Engineer: How does a nanobody grip a surface where prolines, tyrosines and an isoleucine lie among charged side chains? It must cover the nonpolar parts without stranding a charge. The target is a gamma-butyrobetaine hydroxylase-like N-terminal domain-containing protein from Pseudomonadota.

Target: MISPTEIVLDHPARTLTLSWPDGHTQRIGYAQLRVDCPCAECRKIRLDGGRVDARPDLTLDSLEAAGYGIRAVFGDGHARGIYPWPYLADMTARP

Starting binder: EVQLVESGGGLVQAGGSLRLSCVASGILTDDTALAWYRQPPGNERDWVATIYRSWIKYADSVKGRFTVSRDNAKNTLYLQMNSLEPEDTATYYCWDIFDDIWGQGTLVTVSS

Predicted complex (target, then binder):
Amino acid sequence: MISPTEIVLDHPARTLTLSWPDGHTQRIGYAQLRVDCPCAECRKIRLDGGRVDARPDLTLDSLEAAGYGIRAVFGDGHARGIYPWPYLADMTARP
Amino acid sequence: EVQLVESGGGLVQAGGSLRLSCVASGILTDDTALAWYRQPPGNERDWVATIYRSWIKYADSVKGRFTVSRDNAKNTLYLQMNSLEPEDTATYYCWDIFDDIWGQGTLVTVSS
């Protein structure tokens, strides 16, 4: 119910596309995924008033899907990115 | 400094029920992403359930039998296990997903 029916990586475009059971699709750039990483380190940066930086050409070295969500390893070496499905579902484009 | 301590495991006959608790040393909020995992003897940890805000998801193998809940005032995550089967025998762990912190586990043995 709260997990996607399909996950598509487009490495040239640097995007992740999630297809949800209600039929809507969600497209997330690798850089945006990195910026919004919910790990303790990244949350602390944001709480301290900082910004998590991501290069526009940031690669996604691996993505492992499991029952809880995904674990992502980025080309900058950041491997603490654990994204529960509801966390991903709540990610939206910024105004 | 966040620690998680599971309890409530024990020996139970098939068809029985147990309620597991996971007490956090830190503050739990709705923005804390929590999960239950279990590790059958000699095997890898298997995902059981995840709770984040109002979102709850269960593994197919436990759906309809297990219920996850949390009481933020008590900093406690619960797993209510009903209609237990011998294949539910495992050490059960709670996991704080965003902090990547695991508890020490509590053993559940289901006898036939």

Analyst: All structures and binding outcomes here are predictions from modeled complexes, not measurements. Numbering runs sequentially along each chain, without an antibody scheme. Edited residues always belong to the binder, and the parent sequence is the best design so far.

Engineer: In CDR3, D100 rests against the target's I82. Is the interaction likely to be reinforced by D100L?

Analyst: No, likely badly undermined. The mutant has no reliable placement. Leucine should suit an isoleucine neighbor, so that contact doesn't explain the loss.

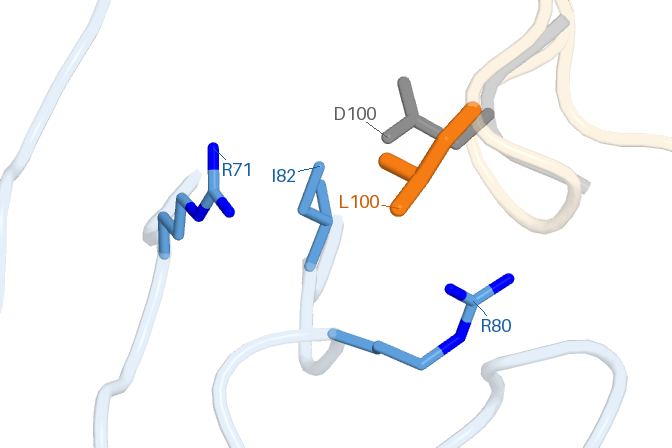
D100L near the target's R71, R80 and I82, with the old side chain gray, the new one orange and target residues blue. Each close-up shows one of several predicted models, with close polar atoms joined by dashes; some don't hold up in repeat predictions, and the text doesn't count them.

Engineer: F98, also in CDR3, lies against the target's P38, P84 and Y87 and makes a backbone hydrogen bond with its A40. Suppose F98D were introduced?

Analyst: Binding would probably weaken sharply. No dependable complex emerges, plausibly because a charge replaces a ring in a nonpolar spot.

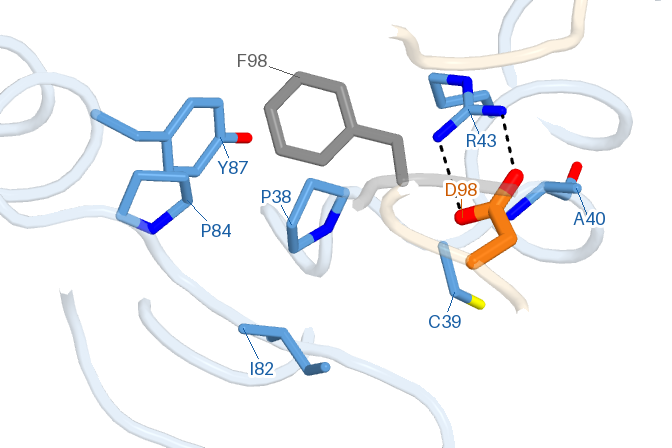
F98D among the target's P38, A40, P84 and Y87.

Engineer: Y52 in CDR2 covers the target's P86 and Y87. Is Y52L/D100K, which also changes the contact with its I82, bad news?

Analyst: Yes, predicted binding suffers heavily, and the pose is uncertain. Losing the ring or bringing lysine near target arginines could each contribute.

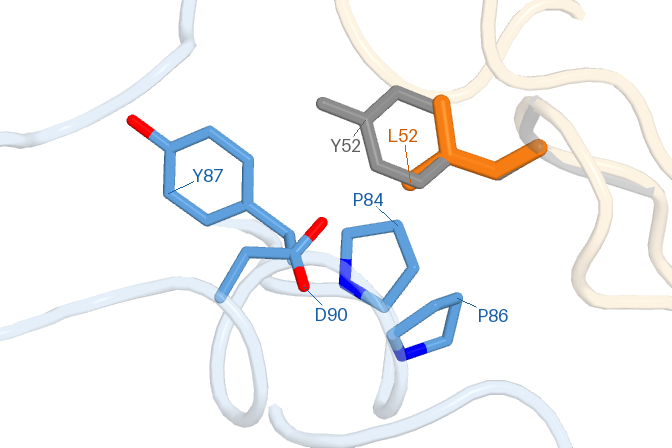
Y52L overlaid on the parent pose, near the target's P86 and Y87.

Engineer: In CDR2, R53 forms a salt bridge with the target's D90, while W55 touches its I2, P86 and A89. Is R53Y/W55I likely to reinforce the interaction?

Analyst: No, likely severely undermined, with no clear docking. The charge pair and a broad ring go together, so the blame can't be divided.

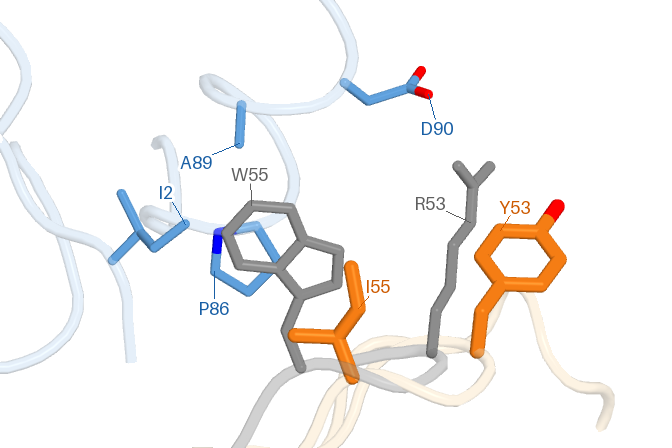
R53Y/W55I beside the target's I2, P86, A89 and D90.

Engineer: Suppose Y52L/W55F changed both rings flanking the target's P86?

Analyst: Binding would probably weaken. The placement is unresolved, though two smaller side chains may cover that proline less well.

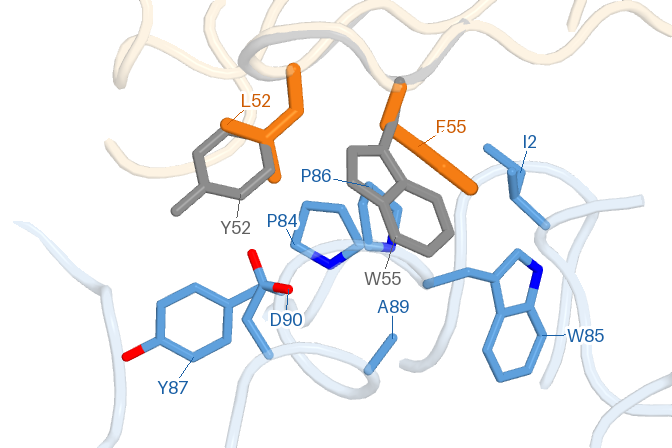
Y52L/W55F overlaid on the parent pose, around the target's P86 and Y87.

Engineer: Is F98L bad news for the contact with the target's P38, P84 and Y87?

Analyst: Yes, predicted binding suffers, though less than with aspartate. No firm pose appears. Leucine stays nonpolar but may lack the flat face these rings suit.

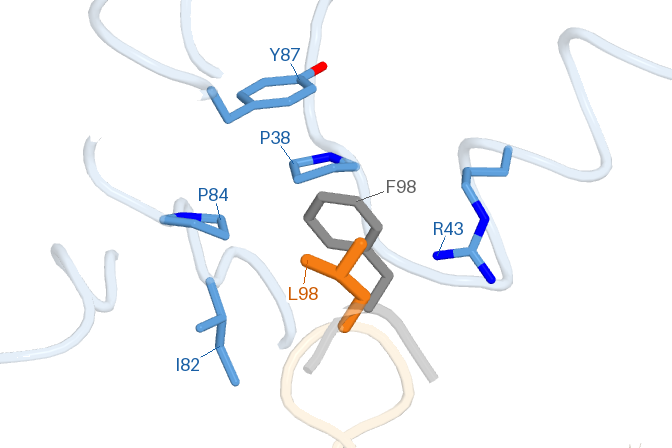
F98L near the target's P38, P84 and Y87.

Engineer: Is F98L/D100I, changing the residues on the target's P84 and I82, likely to reinforce the interaction?

Analyst: No, likely greatly undermined, without a trustworthy pose. Since F98L alone costs less, isoleucine seems to add a penalty.

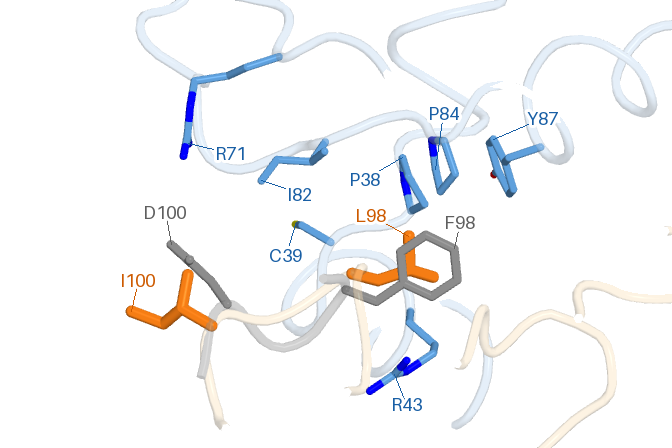
F98L/D100I beside the target's P38, I82, P84 and Y87.

Engineer: Suppose Y52E/R53E replaced the partners of the target's P86, Y87 and D90?

Analyst: Binding would probably fall steeply. The mutant finds no settled position, perhaps because two acids would approach the target's D90.

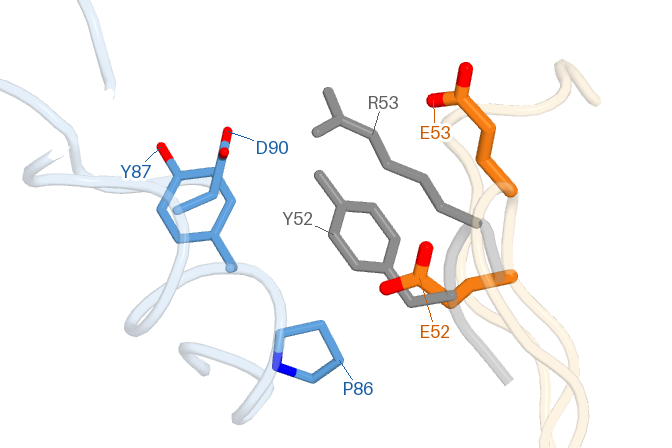
Y52E/R53E near the target's P86, Y87 and D90.

Engineer: Is D100G, removing the side chain against the target's I82, bad news?

Analyst: Yes, predicted binding suffers, and the docking is unclear. Glycine offers nothing to pack with and may loosen the loop.

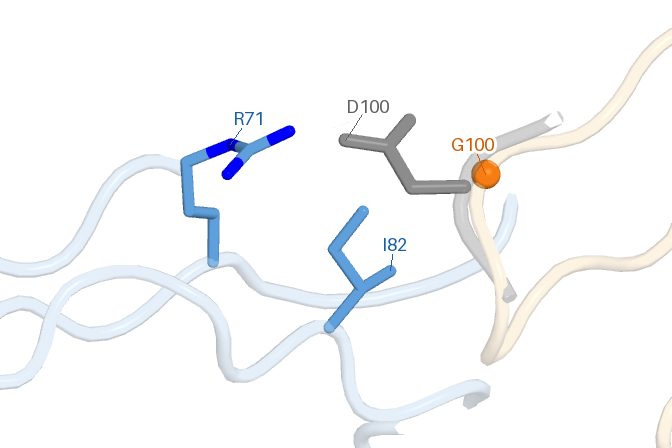
D100G near the target's R71 and I82.

Engineer: R53D/F98Y alters the bridge to the target's D90 and the ring against its P38 and P84. Is the interaction likely reinforced?

Analyst: No, likely strongly undermined, with no convincing complex. Repulsion from D90 is plausible, so tyrosine can't be judged separately.

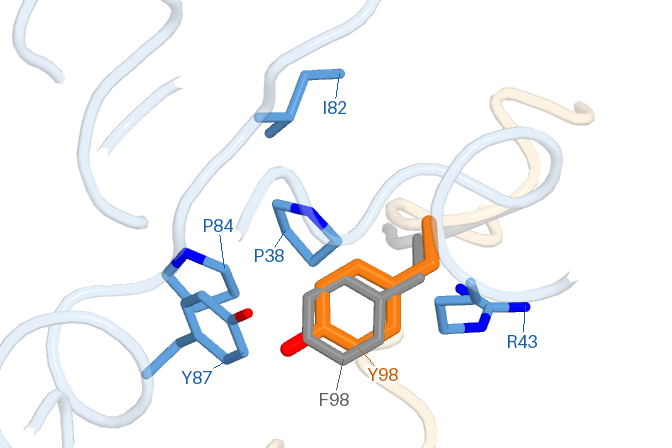
F98Y among the target's P38, P84 and Y87.

Engineer: I56 in CDR2 only grazes the target's I2, and D100 meets its I82. Suppose I56S/D100L were introduced?

Analyst: Binding would likely improve greatly, and both edits enter the parent sequence. L100 contacts the target's R80 and I82, while S56 has no lasting partner. The binder's Y37 gains a hydrogen bond to the target's Y68, T50 reaches that same ring, and Y52 reaches the target's P84. The binder's W95 loses the target's Y68 and I82, and W55 loses its A89.

D100L alone fares badly, so serine matters in this pairing, perhaps by letting CDR2 settle differently. Whether it would help alone is unknown.

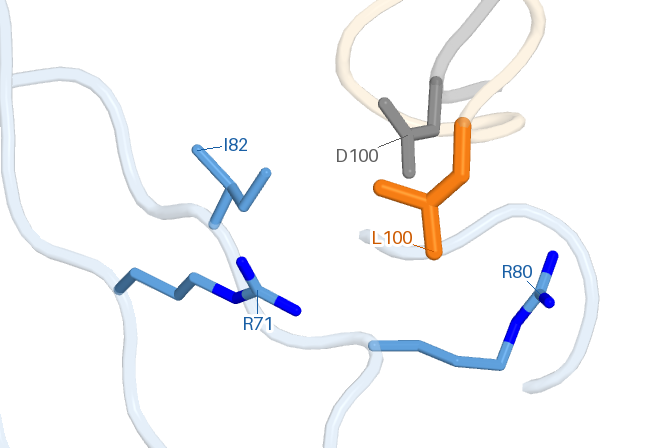
D100L beside the target's R71, R80 and I82.

Engineer: L100 now leans on the target's R80 and I82. Is L100R bad news?

Analyst: Yes, predicted binding suffers badly. No reliable pose remains, possibly because the new arginine repels the target's R80.

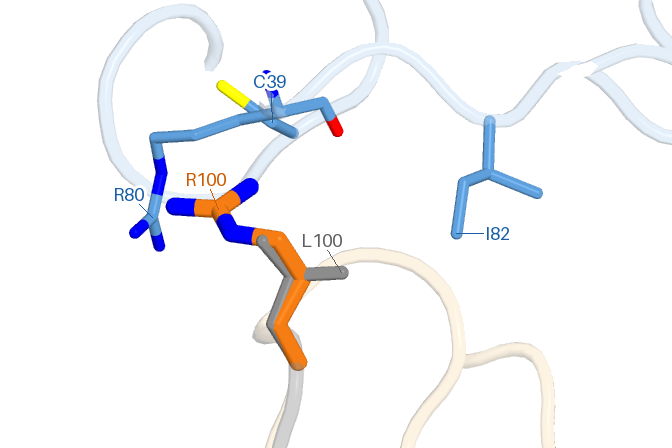
L100R overlaid on the parent pose, near the target's R80 and I82.

Engineer: F98 still contacts the target's P38, P84 and A40 backbone. Is F98V likely to reinforce the interaction?

Analyst: No, likely deeply undermined, and the placement is doubtful. Valine is probably too short to span both prolines.

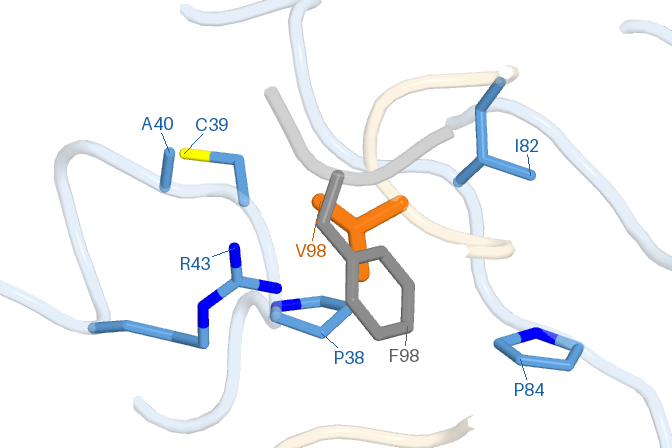
F98V among the target's P38, A40 and P84.

Engineer: W55 now sits against the target's Y68, W85 and P86. Suppose W55M were introduced?

Analyst: Binding would probably weaken markedly. M55 merely brushes the target's L47, away from its former partners. That suggests a displaced binder, though the contacts don't say why.

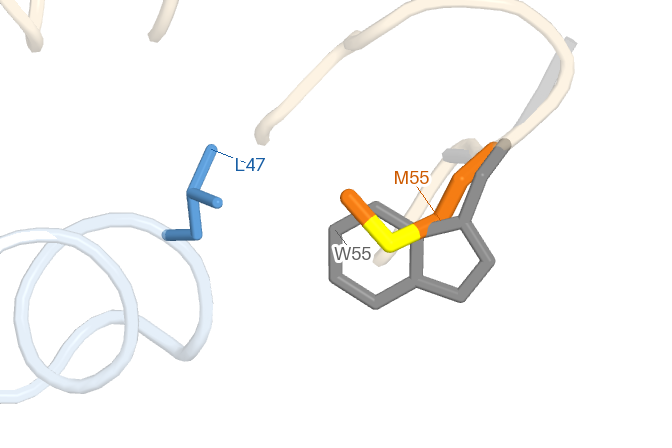
W55M near the target's L47, with the old binder overlaid on the new pose.

Engineer: Is W55R/F98I bad news, with the old rings touching the target's W85 and P86, and its P38 and P84, respectively?

Analyst: Yes, predicted binding drops a long way, leaving no credible pose. That fits the other losses of F98, but the arginine's share is unknown.

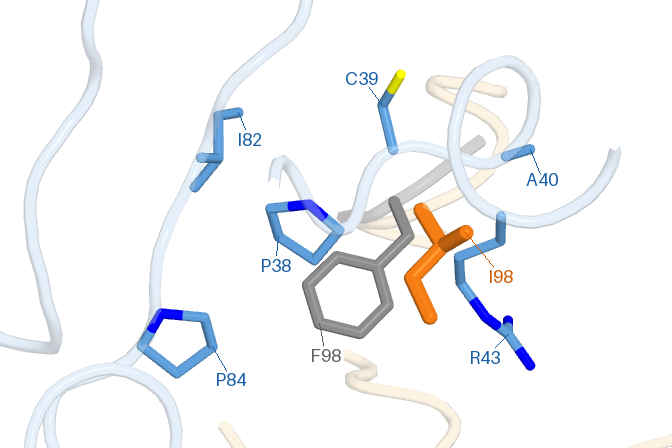
F98I overlaid on the parent pose, near the target's P38, A40 and P84.

Engineer: A33 in CDR1 hardly reaches the target's P84, while L100 meets its R80 and I82. Is A33I/L100D likely to reinforce the interaction?

Analyst: No, likely much undermined. I33 touches the target's P84, P86 and Y87, but D100 holds nothing steadily and the binder shifts. It gains contacts with the target's M1, I2 and D90, while its framework residues Y37 and W47 let go of the target's Y68. Added bulk or the lost leucine could be responsible.

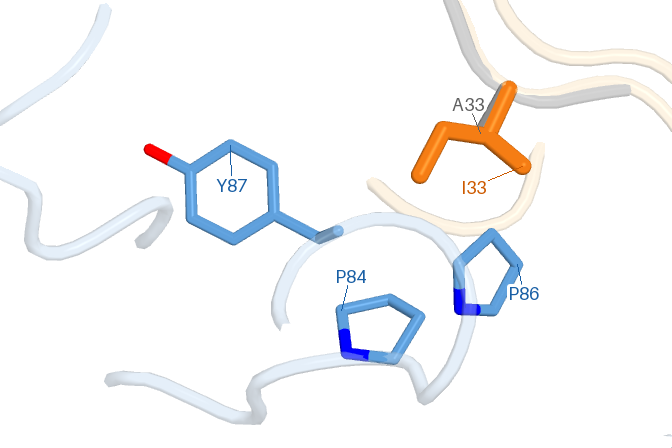
A33I against the target's P84, P86 and Y87, with the old binder overlaid on the new pose.

Engineer: T50 in CDR2 touches the target's Y68. Suppose T50A were introduced?

Analyst: Binding would likely improve, so the edit joins the parent sequence. Alanine keeps that contact, although the binder's Y52 loses the target's P84. A lone methyl may fit the ring better, with no hydroxyl to bury.

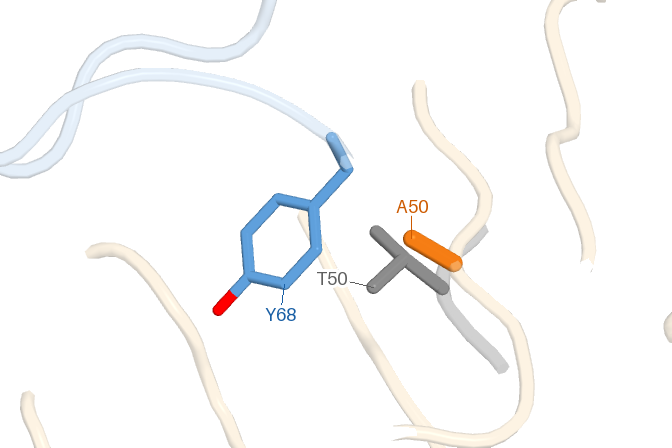
T50A beside the target's Y68.

Engineer: K57 in CDR2 touches the target's M1 and hydrogen bonds to its S3 and G67 backbone. L100 lies on its R80 and I82. Is K57T/L100W bad news?

Analyst: No, predicted binding is about the same, and the parent sequence stays. T57 contacts the target's Y68 instead. W100 keeps both partners, adds the target's R71 and hydrogen bonds to its R80 backbone. The binder's Y52 and F98 reach the target's P84 and R43, respectively. These gains may offset the lysine's lost bonds.

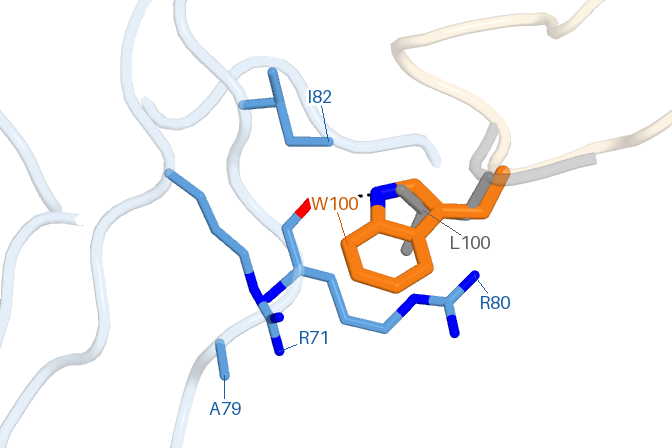
L100W among the target's R71, A79, R80 and I82.

Engineer: W55 contacts the target's Y68, W85 and P86 and hydrogen bonds to its I2 backbone. Is W55Q likely to reinforce the interaction?

Analyst: Yes, likely reinforced, and the edit is kept. Q55 lies against the target's M1 and P86. The binder's S56 gains a backbone hydrogen bond with that M1, and Y52 regains the target's P84. Glutamine may let the target's N-terminus nestle against CDR2. Size alone can't explain it, given methionine's result, though that parent sequence still had T50.

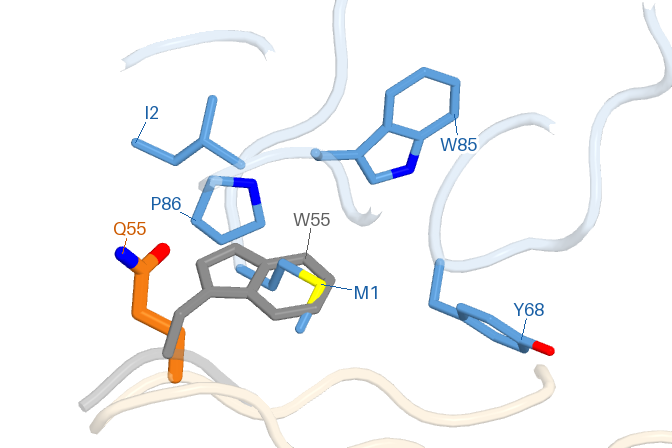
W55Q near the target's M1, I2, Y68, W85 and P86.

Engineer: Which design comes out best overall?

Analyst: The one carrying T50A/W55Q/I56S/D100L. It is predicted to bind far better than the start, with a confidently modeled interface.

Final binder: EVQLVESGGGLVQAGGSLRLSCVASGILTDDTALAWYRQPPGNERDWVAAIYRSQSKYADSVKGRFTVSRDNAKNTLYLQMNSLEPEDTATYYCWDIFDLIWGQGTLVTVSS

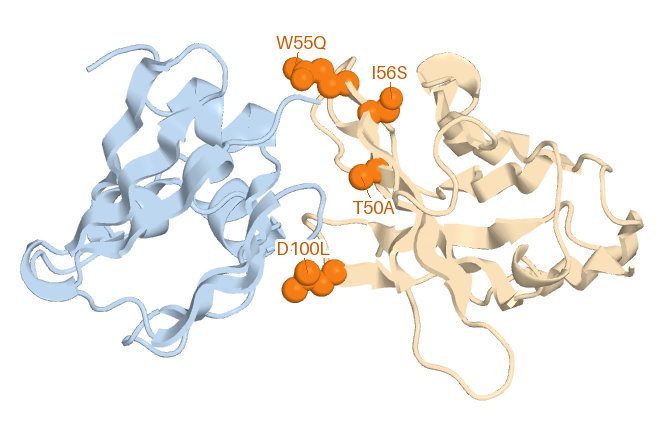
The final complex, with the target pale blue, the binder pale orange and the changed side chains as orange spheres.

Engineer: So what does this target want from a binder?

Analyst: The predictions favor nonpolar cover with charge pairs alongside. The binder's F98 spans the target's P38 and P84, and its Y52 covers the target's P84, P86 and Y87. The binder's Y37, W47, I97 and small A50 surround the target's Y68. Its R53 and D99 pair with the target's D90 and R43, although neither bridge is tested alone.

Against the target's R80 and I82, they favor leucine at binder position 100, provided serine is at 56. Tryptophan is tolerated there together with K57T. Near the target's N-terminus, they favor glutamine at binder position 55.

They disfavor aliphatic or acidic replacements for the binder's F98, positive charge at 100, methionine at 55 and, less certainly, acids facing the target's D90. Extra contacts alone don't ensure better predicted binding, and an edit that loses alone can still belong to a favored pair.